Scientist: A tyrosine stands out among the leucines and valine on a helical stretch of our target, a Rubicon Homology domain-containing protein from Panagrolaimus sp. JU765. The binder is a nanobody, numbered sequentially along its chain.

Target: MMKIFKLREKLSLVAVYLLSCKHSVAEDLKKRIWPQDYLYSDIHLYSFSDLENVISGVLEKKLNALIKFTINHVENCKLCLQKGFICELCSAKKIIYPFQVDVADRCHDCGAVYHIKCFKGVECPKCIRKAKYASQRKSNLPLE

Starting nanobody: EVQLVESGGGLVQAGGSLRLSCVASGITVSTSPLAWYRQPPGNERDWVATIVRGFIMYADSVKGRFTVSRDNAKNTLYLQMNSLEPEDTATYYCWDFFSWIWGQGTLVTVSS

Structure prediction before any mutation:
Amino acid sequence: MMKIFKLREKLSLVAVYLLSCKHSVAEDLKKRIWPQDYLYSDIHLYSFSDLENVISGVLEKKLNALIKFTINHVENCKLCLQKGFICELCSAKKIIYPFQVDVADRCHDCGAVYHIKCFKGVECPKCIRKAKYASQRKSNLPLE
Amino acid sequence: EVQLVESGGGLVQAGGSLRLSCVASGITVSTSPLAWYRQPPGNERDWVATIVRGFIMYADSVKGRFTVSRDNAKNTLYLQMNSLEPEDTATYYCWDFFSWIWGQGTLVTVSS
């Protein structure tokens, strides 16, 4: 059961990329998941059919196939690549995404994405810059 | 820079209606994945609804009572709240998925 929650979380993250892509891509995803679209929109919902599929392993197989399909699109689509990140804490230039939970970590304050290893024990550089710009704005405003 | 500004909150009687607005800049409301969240007093922030282009999802607690819409010309996201209950009392936030930017929030208080 815990494994299914993790797969649904991953799918919910990757699905947003396809739903935001070309209309044909979004429609293809919708057709693949219908009528089980709740699998990526509310990770705490289960139907009676979902419970039967967990017991048989069918649900896990379907979730893995959908995740593979969605990730393959994201990694090969110019529009979706524009929504990826390059970790500024190292010299690597390969695009990473928050759904790559084994290699990428996300700042929960600003949403910036870094490699897990690079971000360990480090203050988020984007948050530091935002705080500096916010301080500059306050110092430039008239006192009331 | 991405900025989201919520408005339309206030005091309303149980059973009443209220429409919240989220005016966006730095993103295009028609194409950006956007969400409404709410934070009841003393509690964690709860998901309310998400809109991704023409696809809209609602939390079970608001389904049938709340409606998300947008005005692309005004670059504004709306939350129409009907049949309000005291448990709907919260600060309501607009959120952009890709930029991870939150609005400042607008307080909705539902009295019995």
């Amino acid at each position: 059961m815990m494994k299914i929650f993790k797969l649904r979380e991953k799918l919910s993250l990757v699905a947003v990329y396809l739903l935001s892509c070309k209309h044909s891509v979004a429609e293809d995803l919708k057709k693949r998941i219908w009528p089980q679209d709740y699998l990526y929109s509310d990770i705490h919902l289960y139907s009676f059919s979902d419970l039967e599929n967990v017991i048989s392993g069918v649900l896990e197989k379907k979730l893995n196939a959908l995740i593979k399909f969605t990730i393959n699109h994201v990694e090969n689509c110019k529009l979706c690549l524009q929504k990826g990140f390059i970790c500024e804490l190292c010299s690597a230039k390969k695009i990473i995404y928050p759904f790559q939970v084994d290699v990428a970590d996300r700042c929960h304050d600003c949403g910036a994405v870094y490699h897990i290893k690079c971000f360990k024990g480090v203050e988020c550089p984007k948050c530091i810059r935002k705080a500096k710009y916010a301080s500059q704005r306050k110092s430039n405003l008239p006192l009331e | 820079e991405v900025q989201l500004v919520e408005s339309g909150g206030g005091l309303v009687q149980a059973g009443g209606s209220l429409r919240l607005s989220c005016v966006a800049s730095g993103i295009t409301v028609s194409t950006s994945p956007l969400a409404w969240y709410r934070q009841p007093p003393g509690n964690e922030r709860d998901w309310v609804a998400t809109i991704v282009r023409g696809f809209i999802m609602y939390a079970d607690s608001v389904k049938g009572r709340f409606t998300v819409s947008r005005d692309n010309a005004k670059n504004t996201l709306y939350l129409q709240m009907n049949s309000l209950e005291p448990e709907d009392t919260a600060t309501y936030y607009c959120w952009d998925f890709f930029s991870w930017i939150w609005g400042q929030g607008t307080l909705v208080t539902v009295s019995s």

Colleague: Every structure and binding effect here is inferred by computation, not observed.

Scientist: The first trial mutates the binder's CDR3 with F98M and S99E. F98 rests against that tyrosine, the target's Y17, plus S20 and K83, while S99 grazes C110. Does the variant bind less well?

Colleague: Yes, far less well in the prediction, with no reliable pose. Flexible methionine may be a poor substitute for a flat ring, though the added charge could also matter.

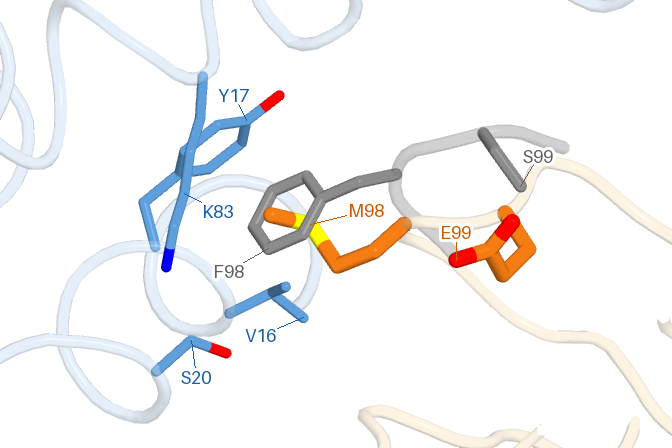
F98M and S99E near target V16, Y17, S20 and K83, with old side chains gray, new ones orange and target residues blue. Throughout, dashed lines are the polar contacts of just the one model drawn; the discussion ignores those that don't recur across predictions.

Scientist: I'm worried F55D with S99N might wreck binding. F55, in CDR2, lies against target K30, D37 and Y40, and S99 skims C110. Should I be?

Colleague: No, predicted binding improves, making this the incumbent, our best so far. D55 forms a salt bridge with K30, and N99 brushes target F85 and G111. The binder's framework also engages, W47 meeting S41 and D42, and D60 making a backbone hydrogen bond to D42. Charge pairing plausibly helps, but neither mutation is isolated.

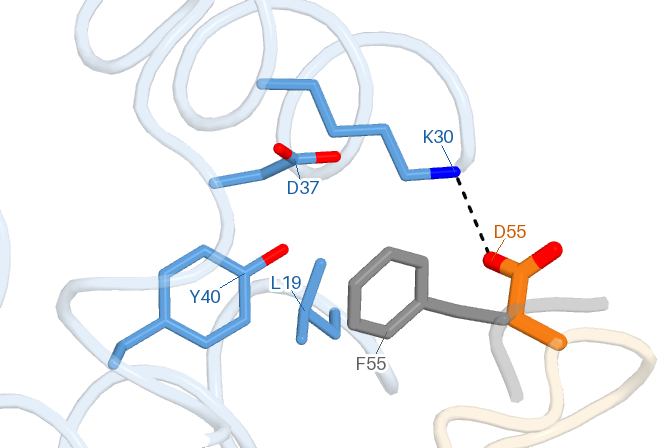
F55D near target L19, K30, D37 and Y40.

Scientist: Now T28N, R53S and D55E. T28, in CDR1, has no lasting contact; R53, in CDR2, hydrogen-bonds to the target backbone at L19 and C21; D55 pairs with K30. Weaker or stronger partner?

Colleague: Stronger, the model suggests, and all three carry forward. N28 stays clear, S53 keeps the L19 bond, and E55 keeps the salt bridge. Perhaps glutamate reaches more comfortably or serine fits more easily; the contacts don't settle it.

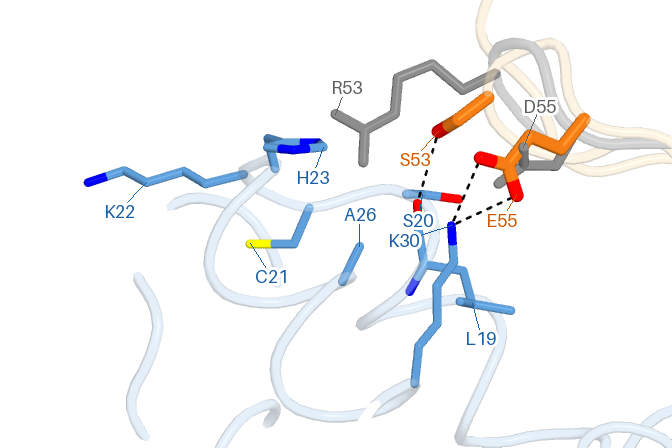
R53S and D55E near target L19, S20, C21 and K30.

Scientist: Might V52R with F98Y weaken binding? V52, in CDR2, sits against target L19 and S20, and F98 against Y17 and K83.

Colleague: Yes, the prediction is much weaker, without a trustworthy placement. Arginine brings bulk and charge to a greasy contact, and tyrosine adds a hydroxyl needing room. Either could interfere.

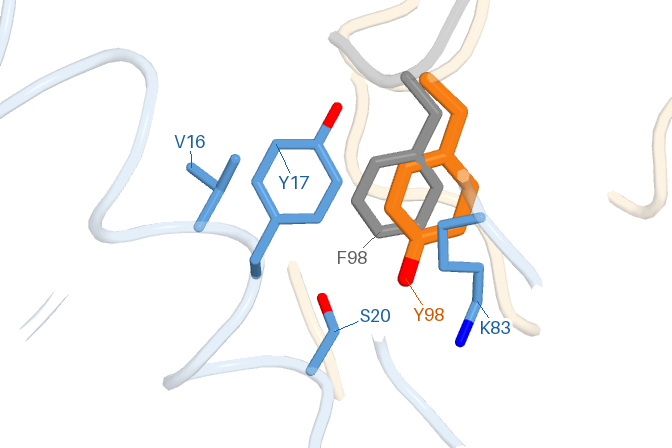
F98Y laid onto the earlier pose, near target V16, Y17, S20 and K83.

Scientist: Is the interaction likely to be reinforced by P33L, E55F and F98W? P33, in CDR1, touches target V16, E55 pairs with K30, and F98 meets Y17 and K83.

Colleague: No, likely badly undermined, and no convincing pose emerges. The salt bridge is impossible, and the larger leucine and tryptophan may crowd the helix.

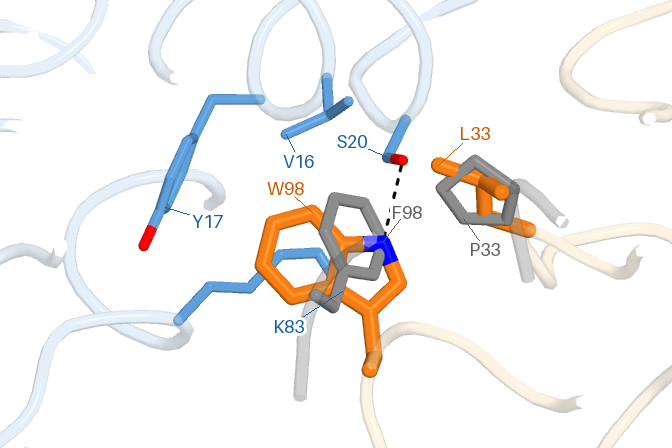
F98W and P33L near target V16, Y17, S20 and K83.

Scientist: Take E55L, F98G and W100F. E55 holds target K30, F98 covers Y17 and K83, and W100, in CDR3, nestles among the target's L13, P98, F99 and R106. Does this bind less well than the incumbent?

Colleague: Yes, far less well by computation, with the pose uncertain. Removing a charge and one ring while shrinking another probably sacrifices too much contact.

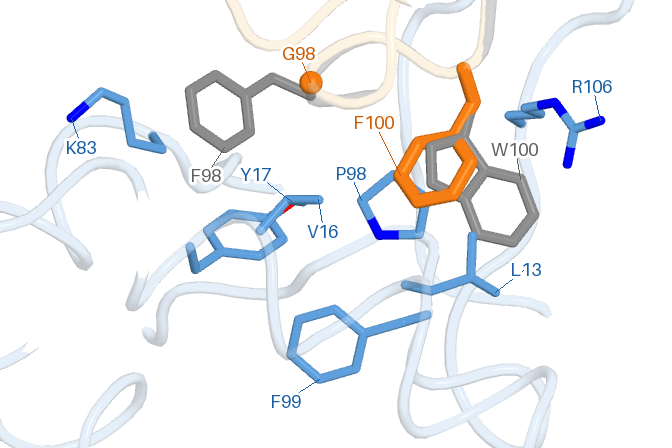
W100F and F98G laid onto the earlier pose, near target L13, Y17, K83, P98, F99 and R106.

Scientist: Should I worry about E55V, F97S and F98N? They replace the partner of target K30, the CDR3 ring on V16, and the ring on Y17 and K83.

Colleague: Yes, binding is predicted to worsen sharply, and the binder finds no dependable position. Small polar residues presumably cover the hydrophobic helix face poorly, and valine cannot pair with lysine.

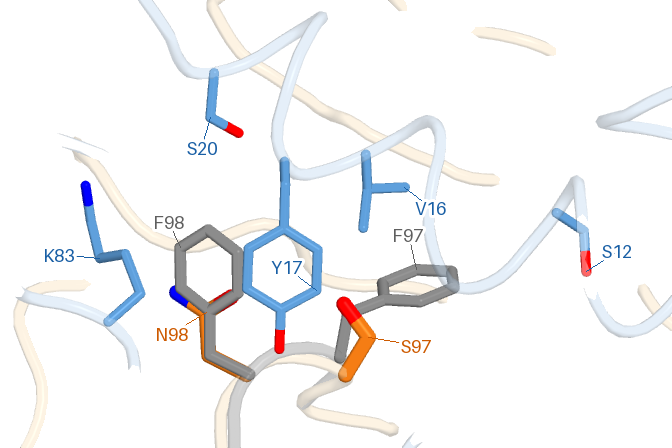
F98N and F97S laid onto the earlier pose, near target V16, Y17 and K83.

Scientist: What about F98V and W100L, replacing the rings on target Y17 and K83 and on L13, P98, F99 and R106? Weaker or stronger?

Colleague: Much weaker, it appears, with no credible modelled pose. Both replacements are hydrophobic, which suggests that size or flatness matters in at least one spot.

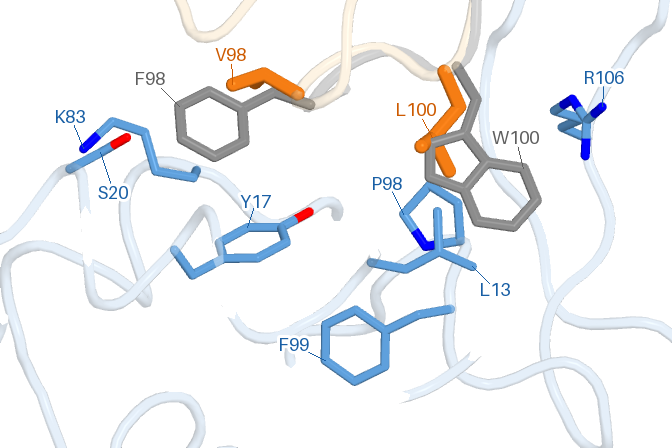
W100L and F98V laid onto the earlier pose, near target L13, Y17, K83, P98, F99 and R106.

Scientist: I wonder whether P33I and N99V make a weaker binder. P33 leans on target V16, while N99 only grazes F85 and G111.

Colleague: Yes, a far weaker one, as modelled, and its placement is unresolved. Proline's compact ring may matter, or branched valine may distort CDR3.

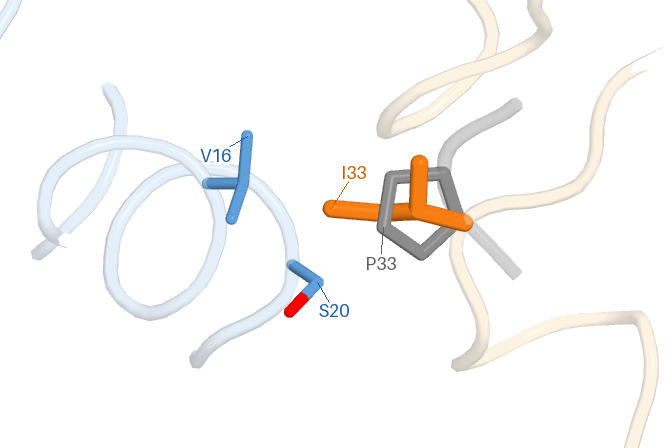
P33I near target V16 and S20.

Scientist: Are L34I and F97Y likely to reinforce the interaction? L34, in CDR1, makes no persistent contact, and F97 rests on target V16.

Colleague: Yes, it is likely reinforced, and this becomes the incumbent. Y97 stays on V16, I34 remains out of contact, and the binder's W95 now reaches target L13. Either mutation might subtly reseat CDR3.

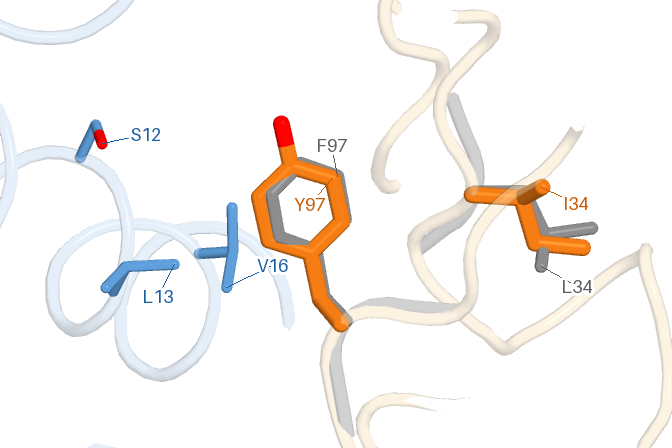
F97Y and L34I near target S12, L13 and V16.

Scientist: S53R and Y97F restore starting residues. S53 bonds to the target's L19 backbone, and Y97 touches V16. Does the variant bind less well?

Colleague: Yes, far less well in the model, and the pose shifts. R53 bonds to the S20 and C21 backbone, and F97 spreads over L13, V16 and Y17. Other contacts appear too, but W95 loses L13, and W100 loses target L13 and P98. Local gains seem to cost the tryptophans their seating.

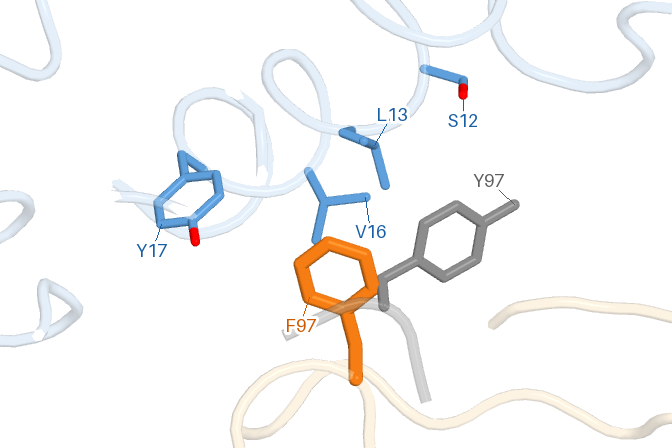
Y97F near target S12, L13, V16 and Y17.

Scientist: Could Y58H with W100E wreck binding? Y58, in CDR2, has no stable contact. W100 lies among target L13, P98, F99 and R106, with a backbone hydrogen bond to R106.

Colleague: It could: predicted binding drops steeply, leaving no reliable pose. Glutamate might seem suited to arginine, but probably cannot replace a broad ring in this largely nonpolar patch. Y58H may contribute too.

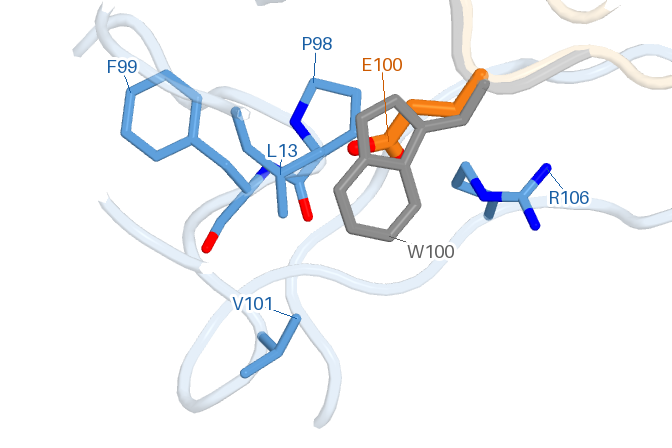
W100E laid onto the earlier pose, near target L13, P98, F99, V101 and R106.

Scientist: With E55L and N99E, we replace the salt bridge to target K30 and a light touch on F85, R106 and G111. Weaker or stronger?

Colleague: Much weaker, the prediction says, and in a different pose. L55 settles against target L19, W34 and I43, while E99 makes no lasting contact. The salt bridge may help orient the binder, though glutamate at 99 could itself be unwelcome.

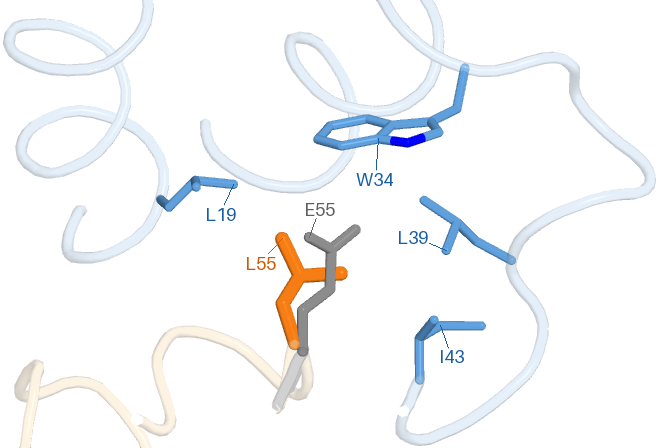
E55L near target L19, W34, L39 and I43, with the old binder laid onto the new pose.

Scientist: Might S53N and N99S weaken it? S53 bonds to the target's L19 backbone, and N99 skims F85, R106 and G111.

Colleague: Not weaker, just about equivalent in the prediction, so the incumbent stays. N53 and S99 preserve those contacts, suggesting that either small polar side chain serves.

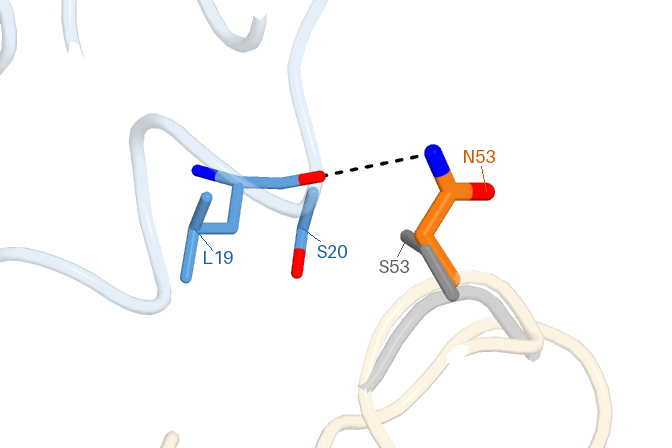
S53N near target L19 and S20.

Scientist: Would S53V and W95I reinforce the interaction? S53 has its bond to target L19, and W95, in CDR3, touches L13.

Colleague: No, they likely undermine it severely, with no believable pose. Valine's side chain cannot hydrogen-bond, and isoleucine may fall short of L13.

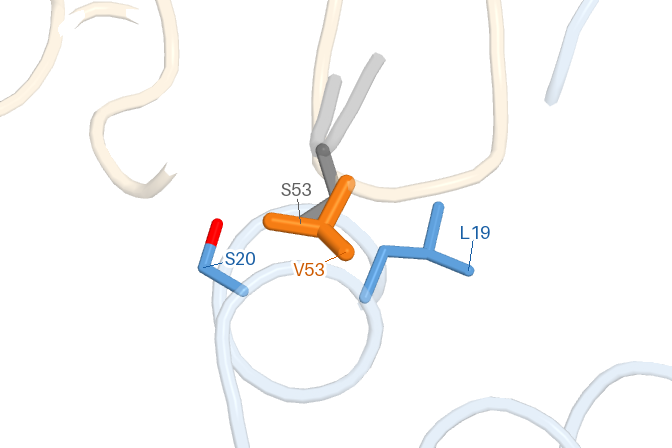
S53V near target L19 and S20.

Scientist: Which design is best overall?

Colleague: The one carrying T28N, L34I, R53S, F55E, F97Y and S99N. It is predicted to bind far better than the start, with a confidently modelled interface that also pairs its E1 with target K130.

Final nanobody: EVQLVESGGGLVQAGGSLRLSCVASGINVSTSPIAWYRQPPGNERDWVATIVSGEIMYADSVKGRFTVSRDNAKNTLYLQMNSLEPEDTATYYCWDYFNWIWGQGTLVTVSS

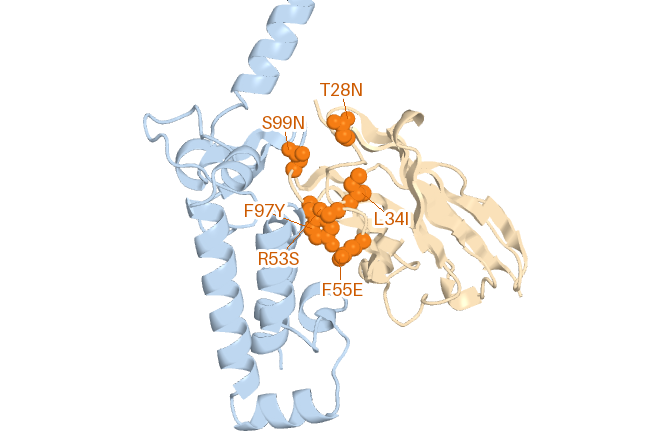
The final complex, target pale blue and binder pale orange, with side chains that differ from the start as orange spheres.

Scientist: So what does this target want?

Colleague: The predictions favor aromatic rings in the binder's CDR3: W95 on target L13, Y97 on V16, F98 on Y17 and K83, and W100 among L13, P98, F99 and R106. They favor compact P33 and V52 against the helix, an acid at 55 facing K30, and small neutral polar residues at 53 and 99. The binder's W47, M57 and D60 cover the target's Y40 to D42 stretch.

They argue against replacing F98, shrinking the tryptophans, enlarging 33 or 52, making 55 hydrophobic, or putting glutamate at 99. Because these mutations all come in combinations, each individual preference remains an inference.